A phenylalanine at the entry to a β-strand was the landmark of this site on a thioesterase from Rhodospirillales. The starting minibinder paired its own strand with that one, laid its first helix alongside, and reached a nearby target loop. Nothing was measured at the bench: all structures and outcomes here were computed predictions.

Target: MPTRLFSHEHRVHFGDSDAARIVYTPRFLEYAMEALEIFMADIIGFDWYHMNVAHGFGTPFVKVEMEMLAPLRPGDRVCVHVFVDKVGNSSLHFSTRGLRHDGELCFSTRFVCVVADQDAGKSIPIPAPMRARLDAYRSLCLEYAS

Starting binder: MSAFRRFALIMVELMARRGNKVTFSQEDPESLEDQIAYYRRMLAEATDPRLREIIEEMIAELEERARRRAQ

This is the structural model for those sequences.
């Protein structure tokens, strides 16, 4: 029985090697968003393409909050842990924590997205199968924290 | 990469120049018209050319969706 929370590892690449740079970069957000997308597909089973095309709904972001706490440099490895903070009626609240290979917390993000009817542009209740998997994972998050 | 994702990256780049914390949000959508109005208000204040371009792209996508709904 799996007891580990989801995480996704990146190797840091900056494109140019400005070693003098103390780095708060958009790449932290890219790492966090990629981890969240993989989490939704693999753990929650949310197949965005099929659900959007076949059923006409998506999960647009309504809030992004990010805190940059320590630098990342080319060659570092960062592991992004994904947490479900809250499952609302129509809203999904996630956080991510980017831990460098030495255990240092380098960034923290909070995401809020809503399940929305694509054509109406209006939030709708989270589908029951999706809610069930989100609730199960949130229970695991709560056990990890305790 | 979706238009919102590119928008978010540009926002992080611009806001990170001012500190170590970045926040942006929109209200929970109640209609396409509300979403369009939100981005139009943001566009009115935006000066960075890349930010303006991506906001215009997002508005155009929402307007296209609204037109399809009406047909």
């Amino acid at each position: 029985m799996p007891t580990r929370l989801f995480s996704h590892e990146h190797r840091v690449h900056f494109g140019d090697s400005d070693a003098a740079r103390i780095v708060y970069t958009p790449r932290f957000l890219e790492y966090a968003m990629e981890a969240l997308e993989i989490f939704m597909a693999d753990i929650i089973g949310f197949d965005w393409y099929h659900m959007n095309v076949a059923h006409g709904f998506g999960t647009p972001f309504v809030k992004v909050e990010m805190e940059m706490l320590a630098p990342l440099r080319p060659g570092d490895r960062v592991c992004v842990h994904v947490f479900v903070d809250k499952v609302g009626n129509s809203s999904l609240h996630f956080s991510t924590r980017g831990l460098r290979h030495d255990g240092e917390l380098c960034f923290s993000t909070r995401f809020v997205c809503v399940v929305a009817d694509q054509d109406a542009g209006k939030s709708i209740p989270i589908p029951a199968p999706m809610r069930a998997r989100l609730d199960a994972y949130r229970s695991l998050c709560l056990e990890y924290a305790s | 990469m979706s238009a919102f994702r590119r928008f978010a990256l540009i926002m992080v780049e611009l806001m990170a120049r001012r500190g170590n914390k970045v926040t942006f949000s929109q209200e929970d959508p109640e209609s396409l018209e509300d979403q369009i109005a939100y981005y139009r208000r943001m566009l009115a204040e935006a000066t960075d050319p890349r930010l303006r371009e991506i906001i215009e792209e997002m508005i155009a996508e929402l307007e296209e969706r609204a037109r399809r709904r009406a047909q």

Each round mutated the parent, meaning the best design up to that point. Mutated residues always belong to the binder, and the residues they touch belong to the target.

Round 1 changed Leu9 to Met and Asp28 to Phe. Leu9, in the first helix, lay against Pro26, Leu29 and Glu30, while Asp28, in the loop after the strand, only grazed Val62, Val114 and Ser123. The variant showed better predicted binding and became the parent. Met9 kept Pro26 and Glu30, and Phe28 settled against Val62, Ser91 and Val114. An aromatic ring probably suited those valines better than a carboxylate, though neither mutation was tested alone.

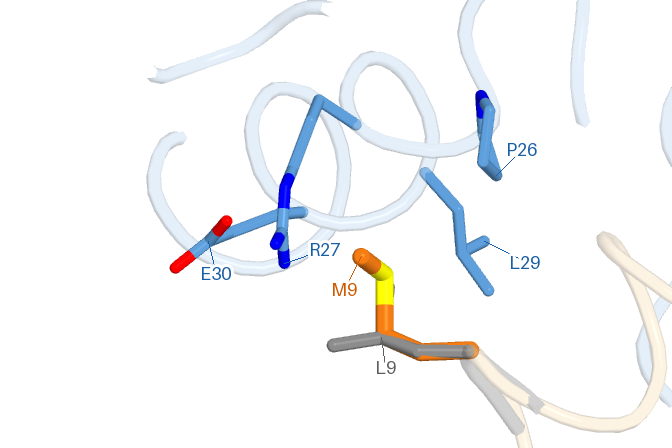
Leu9 to Met beside target Pro26, Leu29 and Glu30, with the old side chain gray, the new one orange and target residues blue. Each close-up shows one of several predicted models, with close polar atoms joined by dashes; a bond that most other predictions lack is treated as absent in the text.

Round 2 changed Leu14 to Tyr and Pro29 to Tyr. Leu14, in the first helix, had no steady contact, and loop residue Pro29 brushed Val62 and Gly121 to Ser123. Here the predicted call was that binding went down, and the pair was dropped. The complex could not be modelled reliably. Losing proline's rigidity may have loosened the loop.

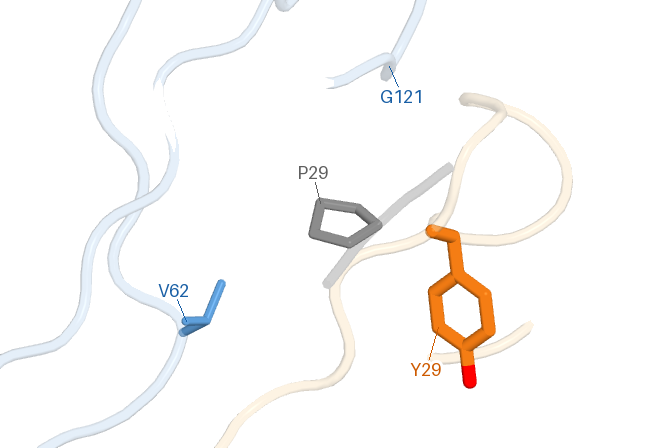
Pro29 to Tyr near target Val62 and Gly121.

Round 3 changed Ala16 to Ser and Phe24 to Ile. Ala16, in the first helix, touched Met68, while strand residue Phe24 rested on Val64 and hydrogen-bonded to it backbone to backbone. Together they strengthened predicted binding and were kept. Ser16 only skimmed Thr25 and Met68, and Ile24 preserved both interactions with Val64. The contacts did not explain the gain, although isoleucine generally suits strands.

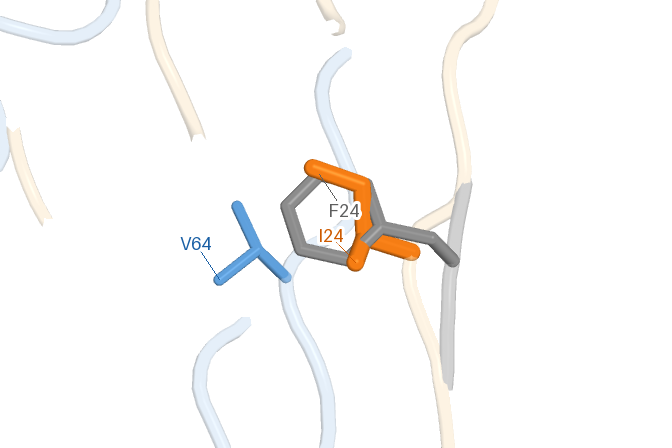
Phe24 to Ile beside target Val64.

Round 4 changed Ser31 to Asn and Leu32 to Ile. Loop residue Ser31 lightly touched Ala120 and Gly121. Leu32, opening the second helix, met Asp119 and Gly121 and made a backbone hydrogen bond with Ala120. The variant showed poorer predicted binding and was discarded. Neither new residue held a steady contact, suggesting that this corner had slipped off the target loop.

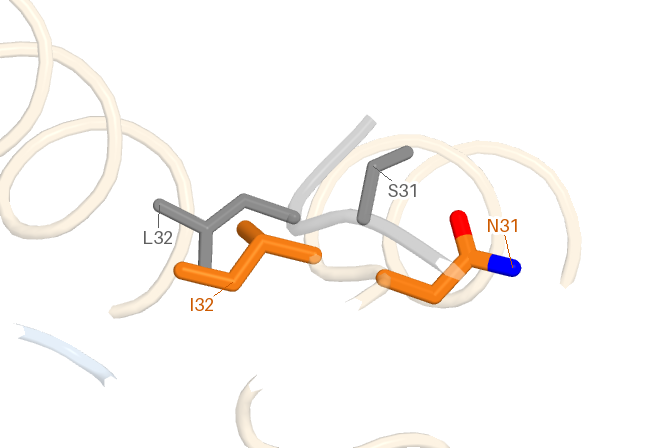
Ser31 to Asn and Leu32 to Ile, with the old binder laid onto the new pose and no target residue close enough to draw.

Round 5 changed Glu13 to Asp and Met15 to Leu, both in the first helix. Glu13 hydrogen-bonded to Tyr24 and lay against it and Pro26, whereas Met15 had no lasting contact. The call was for predicted binding to go up, and both were carried forward. Asp13 retained only Pro26, and Leu15 stayed off the target. New hydrogen bonds ran from binder Thr23 to target Glu65 and from binder Arg69 to the target backbone at Asp119, so the benefit may have been indirect.

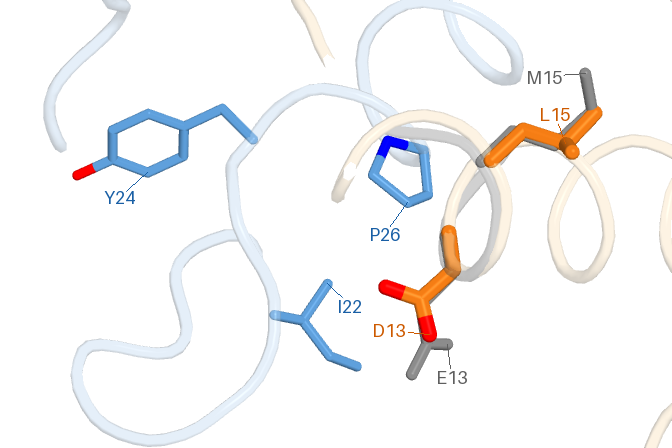
Glu13 to Asp and Met15 to Leu, with target Ile22, Tyr24 and Pro26.

Round 6 changed Ile24 to Thr, at the strand position whose backbone paired with Val64. This greatly weakened predicted binding, and Ile24 stayed. No trustworthy pose emerged. Threonine keeps isoleucine's branching but is smaller and polar, and phenylalanine had also served here, so hydrophobic bulk was probably what mattered.

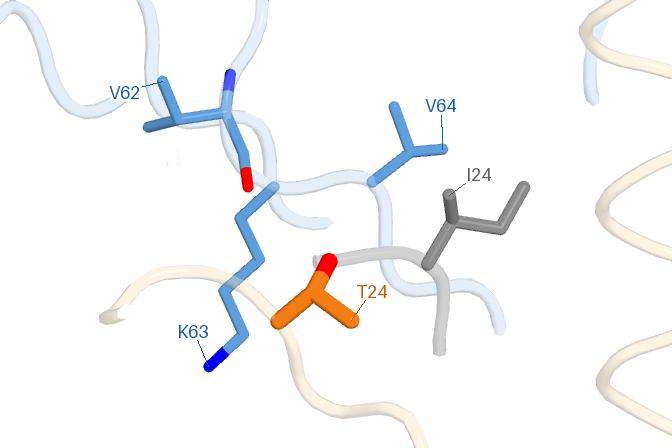
Ile24 to Thr laid onto the parent's pose, beside target Val62, Lys63 and Val64.

Round 7 changed Phe4 to Gln. Early in the first helix, Phe4 had nestled among Met33, Phe61 and Val64. The Gln4 variant showed better predicted binding and became the parent. Gln4 kept only Phe61, but binder Phe7 and Ala8 now reached that ring too. Removing the bulky side chain may have let the helix settle closer.

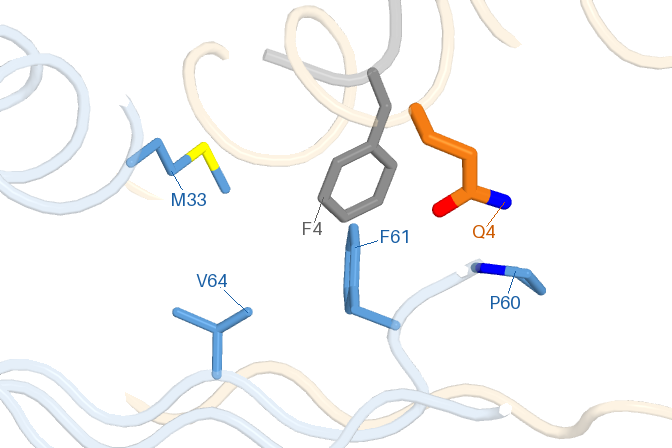
Phe4 to Gln among target Met33, Pro60, Phe61 and Val64.

Round 8 changed Met9 to Val and Arg50 to Trp. Met9 lay over Pro26 and Glu30, and Arg50, in the third helix, barely reached Tyr24. The computed call put binding sharply down, and the parent stood. The binder could not be placed with confidence. Valine is shorter than leucine or methionine and less comfortable in a helix, but Trp50 could also have been responsible.

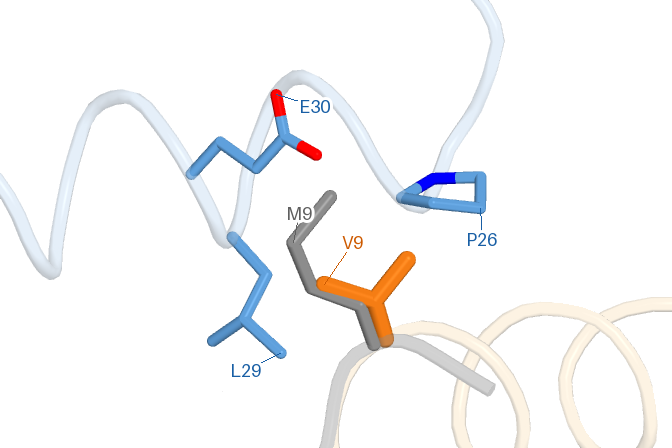
Met9 to Val near target Pro26, Leu29 and Glu30.

Round 9 changed Met9 to Ala and Ser16 to Ala. Met9 still covered Pro26 and Glu30, and Ser16 now sat against Thr25. The mutations weakened predicted binding severely and were dropped. Again there was no dependable pose. Since earlier parents had tolerated Ala16, the loss of a long side chain at position 9 was the likelier cause.

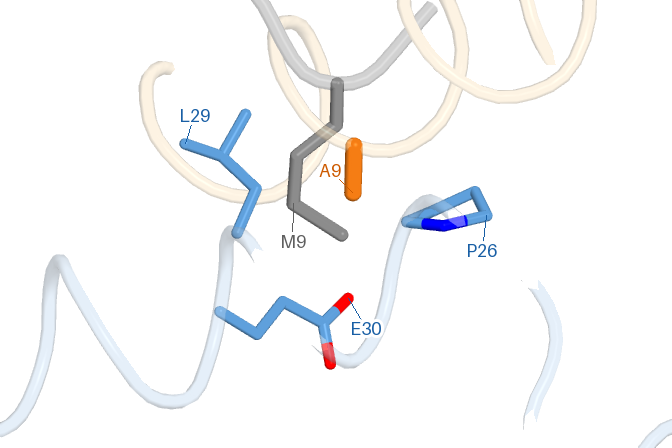
Met9 to Ala near target Pro26, Leu29 and Glu30.

Round 10 changed Ile24 to Ser and Gln26 to Tyr, both in the strand. Ile24 touched Phe61 and paired with Val64, while Gln26 touched Phe61 and Val62 and hydrogen-bonded to both backbones. The variant showed far poorer predicted binding and was set aside. Its placement was uncertain. Ser24 echoed the small, polar Thr24, which left the effect of Tyr26 unknown.

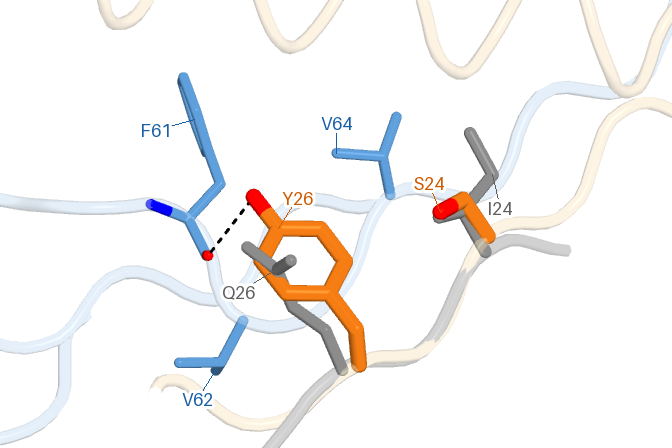
Ile24 to Ser and Gln26 to Tyr beside target Phe61, Val62 and Val64.

Round 11 changed Asn20 to Asp and Arg65 to Gln. Asn20, in the loop before the strand, lay against Met68 and bonded to its backbone through both main chain and side chain. Arg65, in the third helix, leaned on Gln118. Predicted binding was called steeply down, and neither was kept. Asp20 retained only the main-chain bond, and Gln65 hardly met Gln118. Aspartate cannot donate a hydrogen bond as asparagine's amide does, which plausibly contributed.

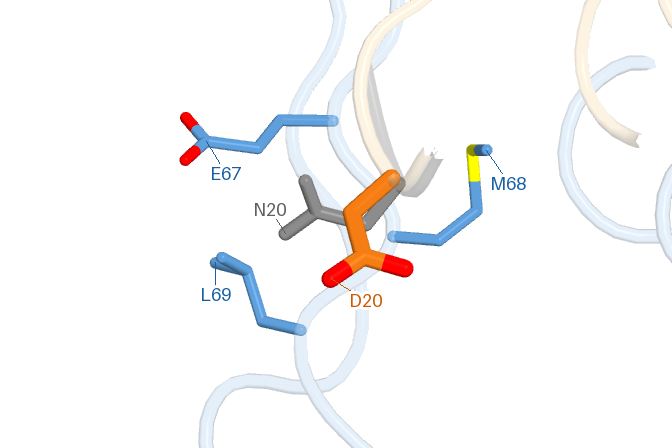
Asn20 to Asp beside target Glu67, Met68 and Leu69.

Round 12 changed Glu30 to Phe. From the loop after the strand, Glu30 hydrogen-bonded to both the backbone and the side chain of Ser123. The mutation weakened predicted binding drastically, so Glu30 remained. No convincing complex formed in the model. A phenyl ring cannot replace those bonds, which probably anchored the loop.

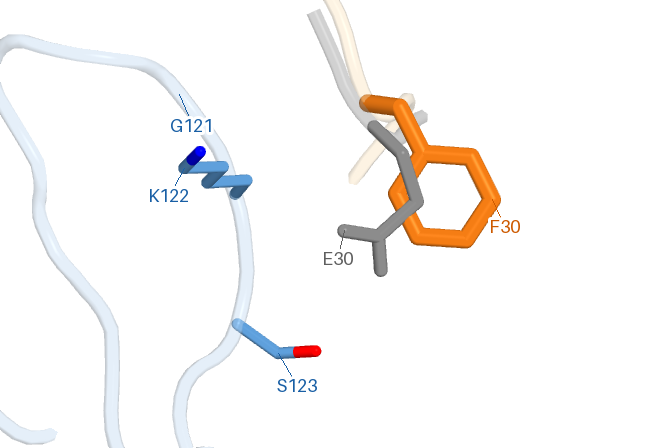
Glu30 to Phe near target Gly121, Lys122 and Ser123.

Round 13 changed Asn20 to Tyr and Arg50 to Tyr. Asn20 held the Met68 backbone, and Arg50 just brushed Tyr24. The variant showed much poorer predicted binding and was rejected, with no reliable pose to inspect. Like aspartate, tyrosine lacks the amide that suited position 20. However, an aromatic at position 50 had also featured in round 8, so the cause remained open.

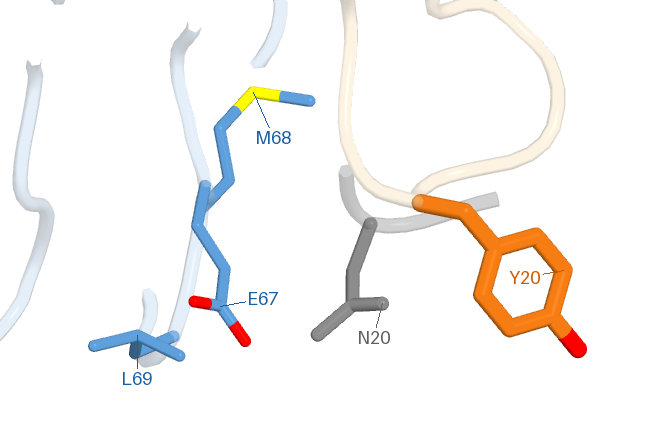
Asn20 to Tyr beside target Glu67, Met68 and Leu69.

Round 14 changed Val22 to Thr and Gln35 to Tyr. Strand residue Val22 paired with the Met66 backbone, and Gln35, in the second helix, hydrogen-bonded to the Gly121 backbone. The modelled call was a large fall in binding, and the parent was retained. The pose was unresolved. Either a hydroxyl near the target's methionines or the loss of the glutamine's bond could have been responsible.

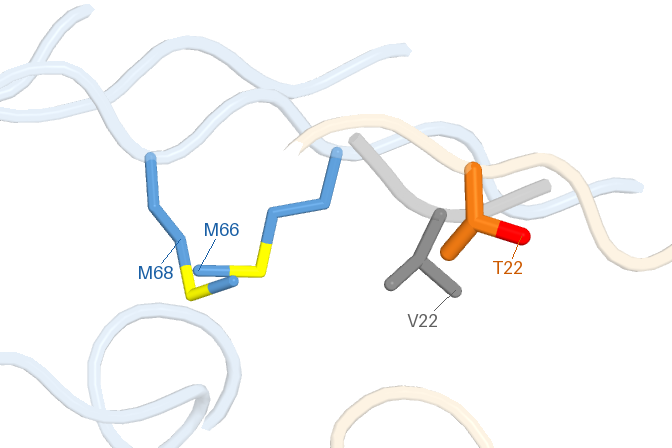
Val22 to Thr near target Met66 and Met68.

Round 15 changed Ala8 to Leu in the first helix, where the alanine touched Phe61. This strengthened predicted binding, and the variant became the parent. Leu8 reached both Phe61 and Val64, while binder Phe7, Ile24 and Gln26 no longer rested on the Phe61 ring. Leucine probably filled hydrophobic space that alanine had left open, on a patch that binder Phe4 once occupied.

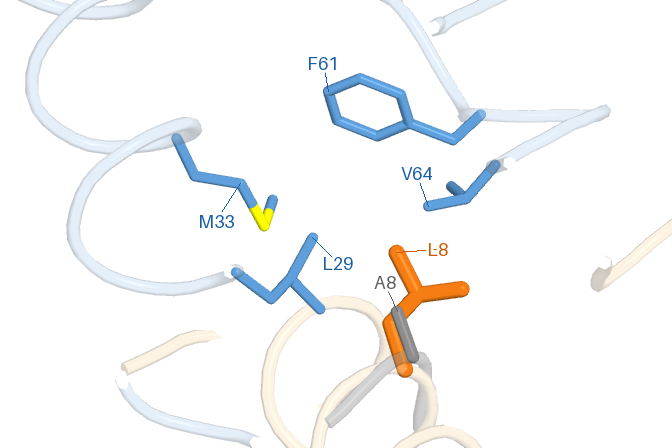
Ala8 to Leu among target Leu29, Met33, Phe61 and Val64.

Round 16 changed Ser25 to Asp and Arg65 to Lys. Strand residue Ser25 grazed Val62 and Lys63, and Arg65 now lay against Gln118 and hydrogen-bonded to it. The variant showed essentially unchanged predicted binding and was not adopted. Asp25 met Lys63, but Lys65 only skimmed Gln118 and Asp119. A small gain and a small loss may have cancelled.

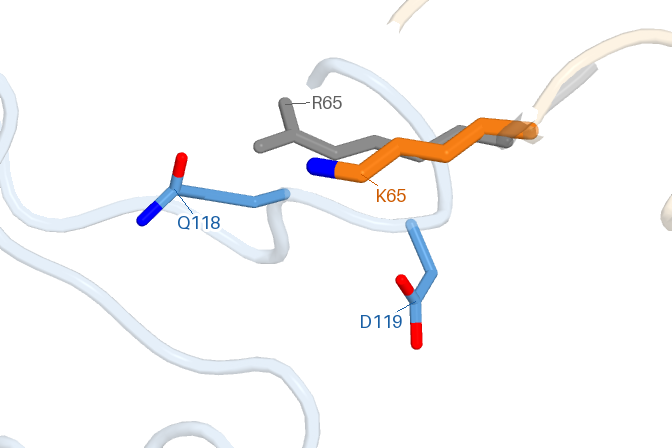
Arg65 to Lys near target Gln118 and Asp119.

The best design was the round 15 variant, carrying Gln4, Leu8, Met9, Asp13, Leu15, Ser16, Ile24 and Phe28. Its interface was modelled with confidence, and its predicted binding was far better than that of the start.

Final binder: MSAQRRFLMIMVDLLSRRGNKVTISQEFPESLEDQIAYYRRMLAEATDPRLREIIEEMIAELEERARRRAQ

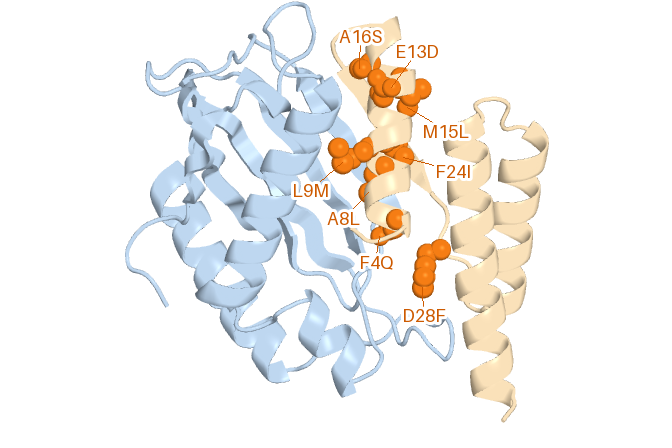
The final complex, with the target pale blue, the binder pale orange and the side chains that differ from the start as orange spheres.

The predictions favored a binder strand paired with target Val62, Val64 and Met66, with a sizeable hydrophobic residue at binder position 24 and Asn20 holding the target's Met68 backbone. In the first helix, they preferred Gln to Phe at position 4 and Leu to Ala at position 8, over target Phe61 and Val64. The best design also had a long nonpolar side chain at position 9 over target Pro26, binder Phe28 against target Val114 and Ala116, and binder Arg5 in a salt bridge with target Glu37. The target loop around Gly121 and Ser123 was held through hydrogen bonds from binder Glu30, Ser31 and Gln35.

The clearest things to avoid in these models were a small polar residue at binder position 24 and a hydrophobic ring in place of Glu30. Shortening position 9, replacing Asn20, putting an aromatic at position 50 and altering Val22, Pro29, Ser31, Leu32 or Gln35 also looked unfavorable, though each was tested only alongside another mutation.